The target is the bacterial addiction module toxin RelE.

Target sequence: MFTVEYSKPARKALKAMPRNSAKLIFEKIEALAVDPFAANNNVRKLTQHPGYRLRVGDWRVVYLVQEEALLIAVVRIASRGDVYQ

Starting nanobody, numbered sequentially along the chain: QVQLQESGGGLVQPGGSLRLSCAASGFTFRDSMMYWVRQAPEKGLEWVSTILYRPSNKYYKDSVKGRFTVSRDNAKNTLYLQMNSLKPEDAAQYYCAKLKSESDIFLLGNDDVFYRGQGTQVTVSS

Predicted structure:
């Protein structure tokens, strides 16, 4: 099982969003941490960048995986509206 | 304003080594994820390595793992790339880069998402 770290911007986003959205994101990331490489239709590998993007409703989560350290680093969380302005 | 200046490129033989440096100013370096990207003639930008704000959080393109080491010195606002066992396919202009904004990580199909310097040329020939 992987340990999850959240960047300062990711923590700020989680504190600023609706409580139910944050809870759902935590649940999805916790499930991801069991096996981040299992098939998941809501996960896409980033193009020309390390890491992955997870979709949770209207939210997008970018995270990187260090297999050797069993670590998932969540680096950014944003809503779809904030991404595609 | 963000300024990035790469140095340390040159001509080496296959199997040789080079150490690239990047001097950074105009932003809070220690709080930024930093990137090495490269570009061969008539090709797009290719991601090489990323280091997060914690220096131990390092990531590499598969083809350079075990040969390249990224590091940062937050006291000197400097990013480094140690390149060992260089191959002809590593020849390119190398750029130090940073995302222009937090949300640009979601827009990574667009080369305009990075501030980058002028680059430093790495040439590998036998």
């Amino acid at each position: 099982m992987f340990t999850v770290e959240y960047s300062k911007p990711a923590r700020k986003a989680l504190k600023a969003m609706p409580r139910n959205s944050a809870k759902l994101i935590f649940e999805k990331i916790e499930a991801l941490a069991v096996d981040p490489f299992a098939a998941n239709n809501n996960v896409r590998k980033l193009t020309q960048h390390p890491g992955y993007r997870l979709r949770v409703g209207d939210w997008r989560v970018v995270y990187l995986v260090q297999e050797e350290a069993l670590l998932i680093a969540v680096v950014r969380i944003a809503s779809r509206g904030d991404v595609y302005q | 304003q963000v300024q990035l200046q790469e140095s340390g490129g040159g001509l080496v033989q296959p199997g040789g080594s080079l150490r690239l440096s990047c001097a950074a100013s105009g932003f809070t370096f220690r709080d930024s994820m930093m990137y090495w990207v490269r570009q061969a003639p008539e090709k797009g930008l290719e991601w090489v390595s990323t280091i997060l704000y914690r220096p131990s959080n390092k990531y590499y393109k598969d083809s350079v793992k075990g040969r390249f080491t990224v590091s940062r010195d937050n006291a000197k606002n400097t990013l480094y790339l140690q390149m060992n066992s260089l191959k002809p396919e590593d020849a390119a202009q190398y750029y130090c880069a940073k995302l222009k904004s937090e949300s640009d990580i979601f827009l990574l199909g667009n080369d305009d998402v990075f501030y980058r310097g002028q680059g430093t040329q790495v040439t590998v020939s036998s």

All structures and binding outcomes here are computed predictions, not experimental measurements.

## Round 1: position 104

D to G at position 104 is predicted to make the starting nanobody a better binder. Neither version of this CDR3 residue makes a lasting contact with RelE, but the binder's nearby E102 gains a backbone hydrogen bond to target R76. Glycine may give the loop the freedom to form it. This variant becomes the working design.

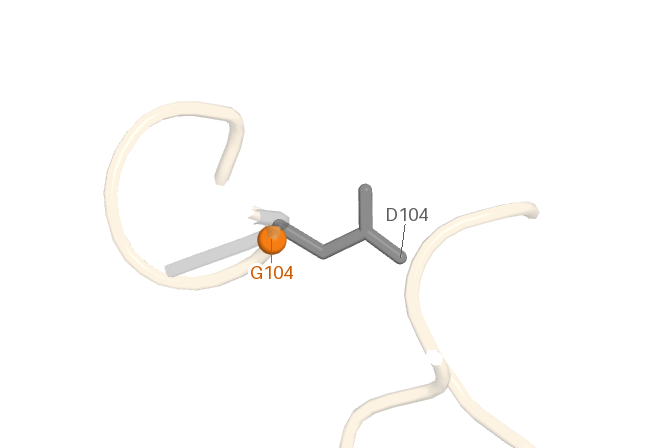
D to G at position 104, with the old residue gray, the new one orange and no target residue (blue in other close-ups) near enough to draw. In every panel, a dashed line is a polar contact in that particular model; the text goes by what most predictions agree on, which may be fewer bonds.

## Round 2: positions 58 and 106

K to R at position 58 with F to Y at position 106 produces much looser predicted binding, and no reliable placement on RelE. In the working design, K58 only grazes target Q66, while F106 nestles against target R60, V62, R76, I77, A78 and V83. An added hydroxyl may be hard to bury there, though the two mutations cannot be separated. Neither is kept.

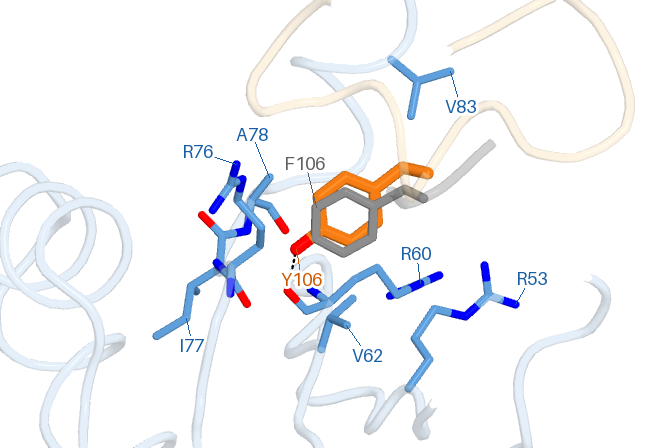
F to Y at position 106, among target residues including R60, V62 and R76.

## Round 3: position 103

If S to N at position 103 is introduced, binding is expected to weaken sharply. The binder's S103 has no stable partner on the target, and the variant cannot be positioned with confidence, so the contacts offer no explanation. The mutation is dropped.

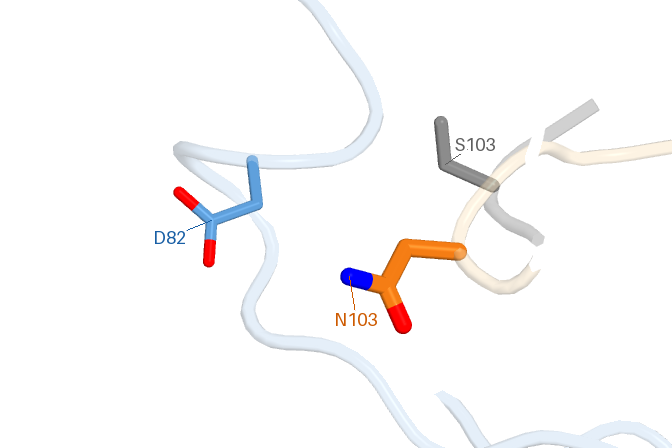
S to N at position 103, overlaid on the earlier pose near target D82.

## Round 4: positions 59 and 106

With Y to V at position 59 and F to L at position 106, predicted binding deteriorates. V59 keeps target L64 but trades P50 for Q66, while L106 holds target V62, R76 and A78 and gives up R60, I77 and V83.

The binder shifts, and its W47 loses target Q48 and H49, including the backbone hydrogen bond to Q48. New packing by binder Y35, T50 and L52 apparently does not compensate. The smaller side chains probably fill their sites less well, and both aromatics stay.

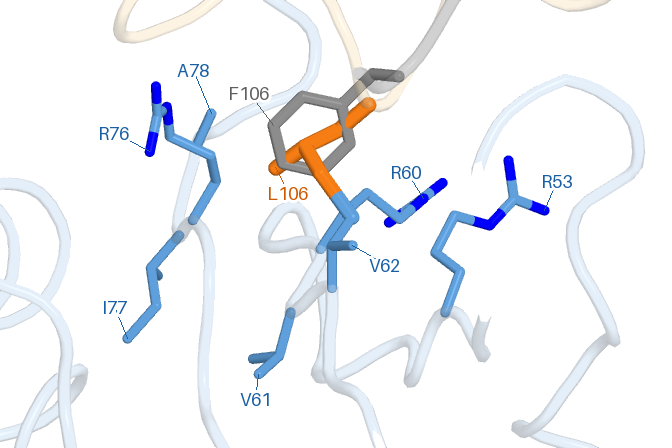
F to L at position 106, with target residues including R60, V62, R76 and A78.

## Round 5: positions 59 and 108

With Y to L at position 59 and L to P at position 108, modelled engagement fades badly, leaving no convincing complex. In the working design, Y59 rests on target P50 and L64, and L108 on target L46 and H49. Both patches could suffer, and proline may also distort CDR3. The pair is discarded.

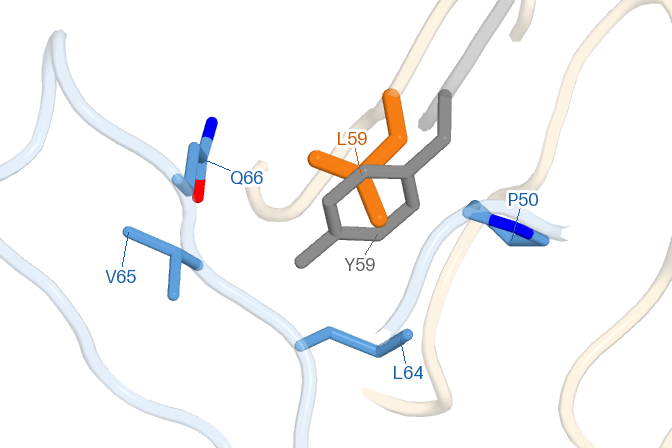
Y to L at position 59, beside target P50, L64, V65 and Q66.

## Round 6: positions 102 and 104

E to P at position 102 with G to D at position 104 is predicted to leave a poorer binder. P102 still touches target R76 but loses target P9 and the backbone hydrogen bond to R76. Binder L52 gains target V75, while F106 loses target I77. The missing bond is a plausible cause, whether through proline or through reversing round 1. The working design stands.

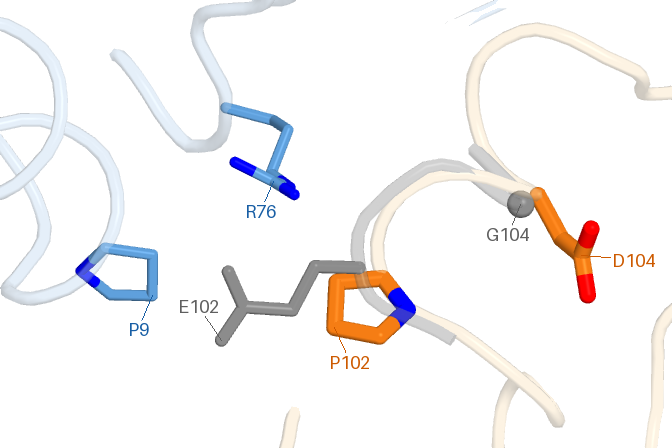
E to P at position 102 and G to D at position 104, near target P9 and R76.

## Round 7: position 113

V to S at position 113 produces far looser computed binding, with no dependable pose. The binder's V113 has no persistent target contact, so the interface does not explain this. Its hydrophobic side chain might support the shape of CDR3, and it is retained.

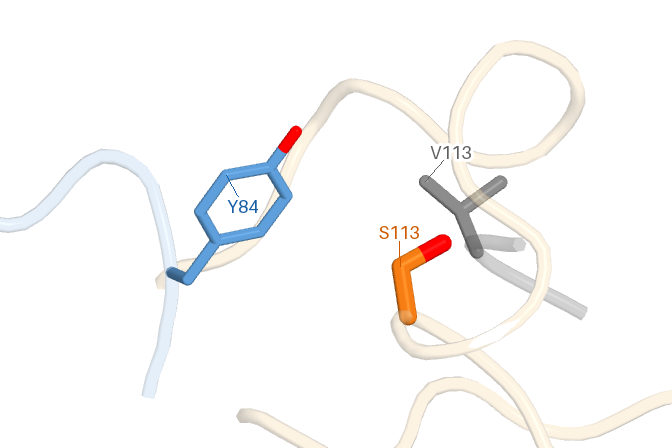
V to S at position 113, with target Y84.

## Round 8: position 102

If E to D at position 102 is introduced, binding is predicted to weaken greatly. The shorter residue keeps target P9 and the backbone hydrogen bond to R76, but no longer packs against that arginine.

The pose moves: binder I105 leaves target H49 and R76 for V83, and F106 leaves target R60. Meanwhile L52 reaches target V75, and G104 gains a backbone hydrogen bond to target R76. This mixed exchange does not clearly explain so large a loss. The mutation is set aside.

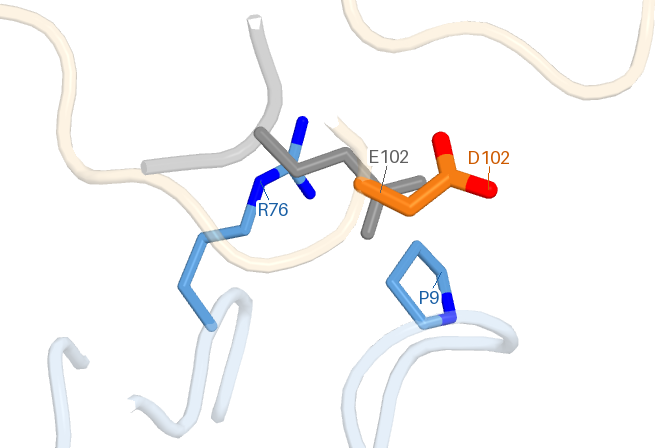
E to D at position 102, beside target P9 and R76.

## Round 9: positions 57 and 106

For N to V at position 57 with F to V at position 106, predicted binding deteriorates severely, and the binder's placement becomes uncertain. Its N57 only skims target Q66, L71 and A73, whereas F106 is extensively packed. Valine's short reach at 106 is the likelier culprit, though it is not tested alone. Neither mutation carries forward.

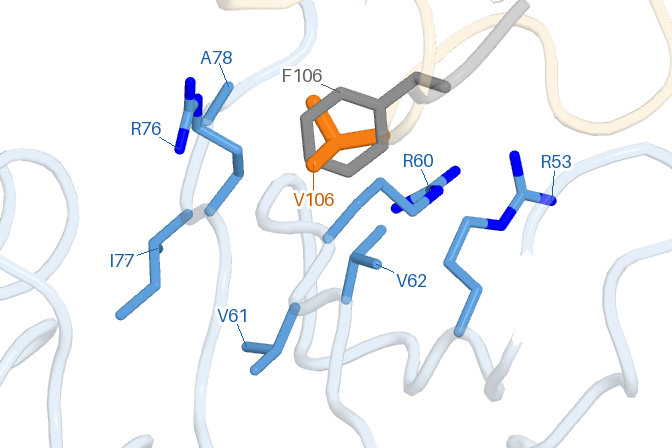
F to V at position 106, facing target residues including R60, V62 and I77.

## Round 10: positions 106 and 109

With F to L at position 106 and G to Q at position 109, computed engagement falls steeply, and no trustworthy complex emerges. The binder's G109 has no regular target partner. Leucine at 106 covers less of RelE in round 4 and may do so here, while losing glycine could constrain the loop. Both are rejected.

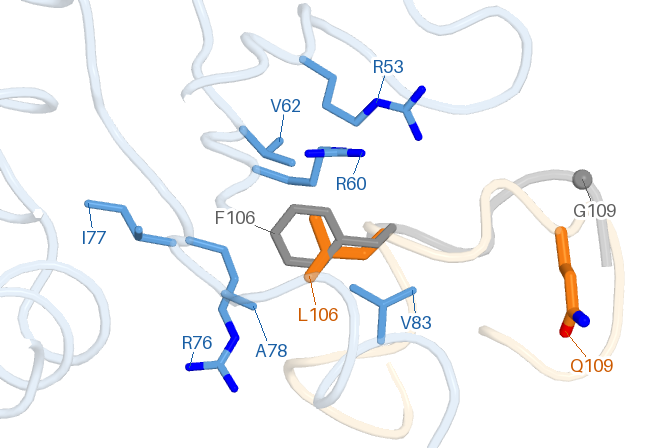
F to L at position 106 and G to Q at position 109, with target residues including V62, R76 and V83.

## Round 11: positions 54 and 59

R to H at position 54 with Y to M at position 59 is predicted to give a far poorer binder, without a well-defined pose. Histidine, shorter and mostly neutral, is unlikely to preserve R54's salt bridge to target E5. Methionine lacks the ring that Y59 lays against target P50 and L64. Either could matter, and neither is adopted.

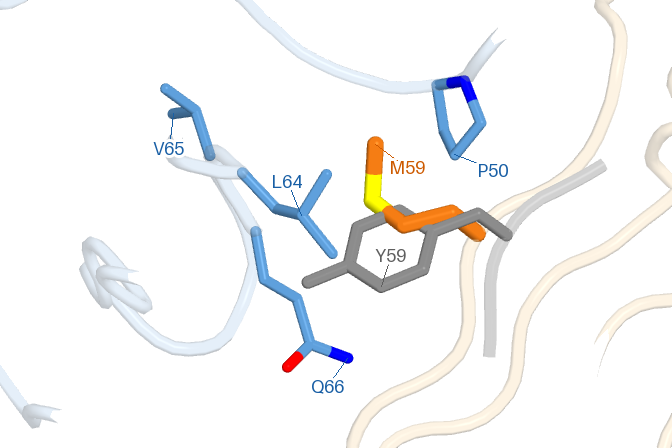
Y to M at position 59, near target P50, L64, V65 and Q66.

## Round 12: positions 54 and 106

R to K at position 54 with F to V at position 106 produces much looser modelled binding and no secure placement. Lysine keeps the positive charge that suits target E5, so suspicion falls again on losing the binder's F106 ring, although arginine's geometry may also count. The working design is unchanged.

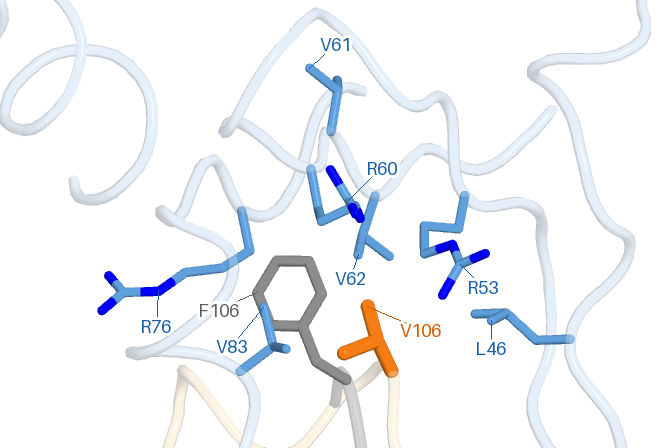
F to V at position 106, amid target residues including R60, V62 and V83.

## Round 13: positions 50 and 52

If T to S at position 50 and L to D at position 52 are introduced, binding is expected to weaken drastically. The binder's T50 normally meets target P50, and L52 meets target L64, but the variant finds no reliable fit. Removing a methyl group and adding a charge probably suits this nonpolar patch poorly. Both mutations are dropped.

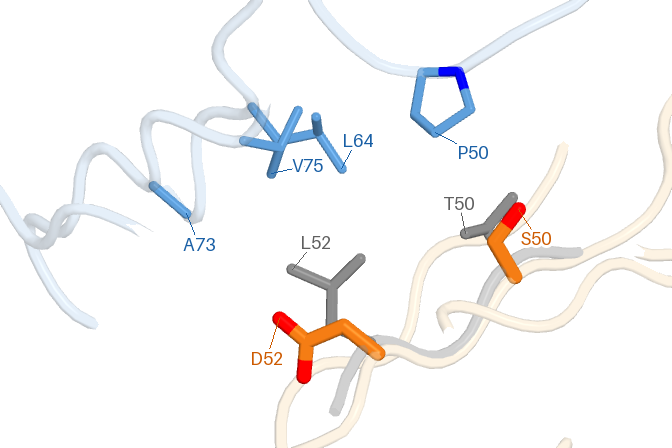
T to S at position 50 and L to D at position 52, overlaid on the earlier pose by target P50, L64, A73 and V75.

## Round 14: positions 57 and 103

With N to L at position 57 and S to N at position 103, predicted binding improves. L57 settles against target Q66 and L71, which asparagine only brushes, and N103 lightly touches target A13, I77, A78 and D82.

The binder shifts, adding a backbone hydrogen bond from L45 to target Q48, a hydrogen bond from Y53 to target E5, and packing of L52 against target V75. Its I105 loses target H49 and R76, and F106 loses target R60.

Since N103 alone fares badly in round 3, leucine's fuller packing probably drives the gain, though the two may cooperate. Both enter the working design.

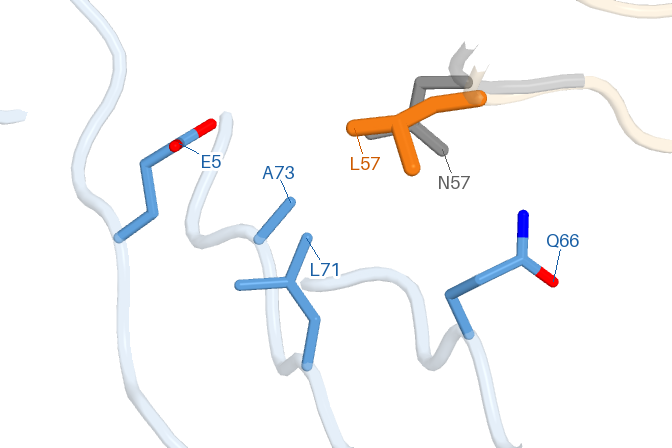
N to L at position 57, with target E5, Q66, L71 and A73.

## Round 15: positions 56 and 58

With S to L at position 56 and K to S at position 58, predicted engagement fades sharply. Both positions lose their glancing contact with target Q66. Binder Y53 loses target S7 and its hydrogen bond to E5, and L52 leaves target V75, despite new packing by binder M33 and P55. The original residues may help arrange CDR2, and they stay.

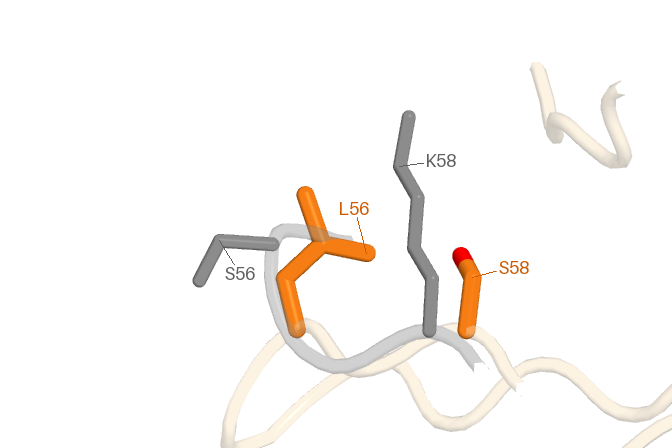
S to L at position 56 and K to S at position 58, with no target residue close enough to show.

## Round 16: positions 102 and 109

E to D at position 102 with G to E at position 109 is predicted to yield a better binder. D102 gives up target P9 but adds packing and a salt bridge to its backbone hydrogen bond with target R76. E109 just brushes target T47, and binder R54 gains packing against target E5.

The salt bridge is an attractive explanation, but the same aspartate does poorly in round 8. Any benefit seems to depend on E109, the round 14 mutations, or both. The pair is kept.

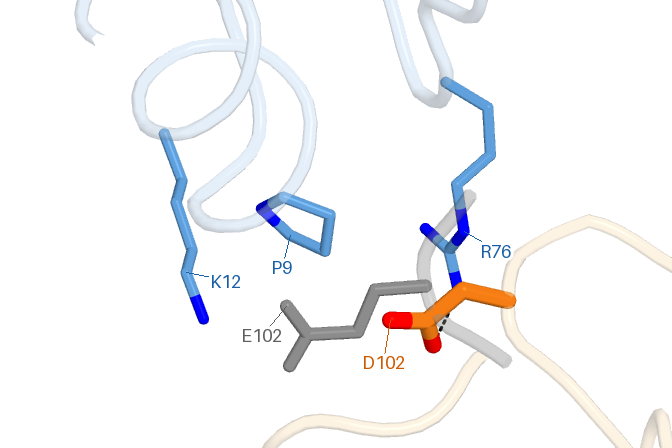
E to D at position 102, with target P9, K12 and R76.

## What RelE wants from a binder

The best design carries L57, D102, N103, G104 and E109. It is predicted to bind far better than the starting nanobody, with a confidently modelled interface.

Final sequence: QVQLQESGGGLVQPGGSLRLSCAASGFTFRDSMMYWVRQAPEKGLEWVSTILYRPSLKYYKDSVKGRFTVSRDNAKNTLYLQMNSLKPEDAAQYYCAKLKSDNGIFLLENDDVFYRGQGTQVTVSS

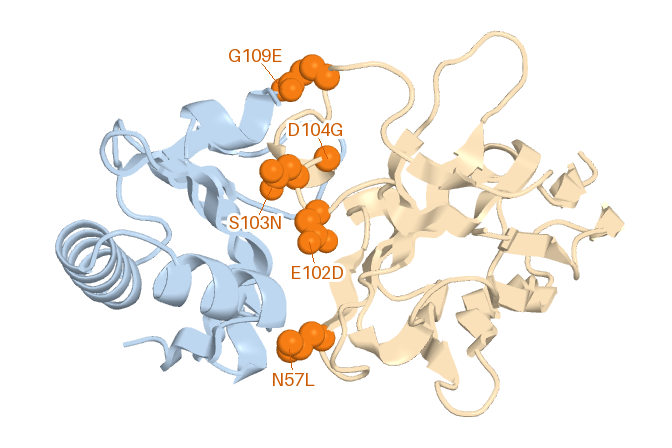
The final complex, with RelE pale blue, the binder pale orange and side chains that differ from the start as orange spheres.

The predictions favor a hydrophobic stretch in CDR3. F106 lies against target R60, V62, R76, I77 and A78, flanked by I105 on target H49, V62 and R76, L107 on target Y84, and L108 on target L46 and H49. The binder's aromatic Y35, W47 and Y59, together with T50, cover the target's Q48 to P50 loop. Nonpolar M33 and L57 extend the packing to target V75 and L71, respectively.

Complementary polar groups complete the modelled interface: acidic D31 and D102 pair with target K8 and R76, while basic R54 and hydrogen-bonding Y53 meet target E5. Glycine is preferred to aspartate at binder position 104.

The predictions argue against replacing the binder's F106 or Y59, or putting aspartate at 52 or proline at 108, although each is tested only alongside another mutation. They also urge care with residues that make little contact, such as V113, and with judging a mutation out of context: N103 and D102 each weaken predicted binding when tried alone, yet both belong to the best design.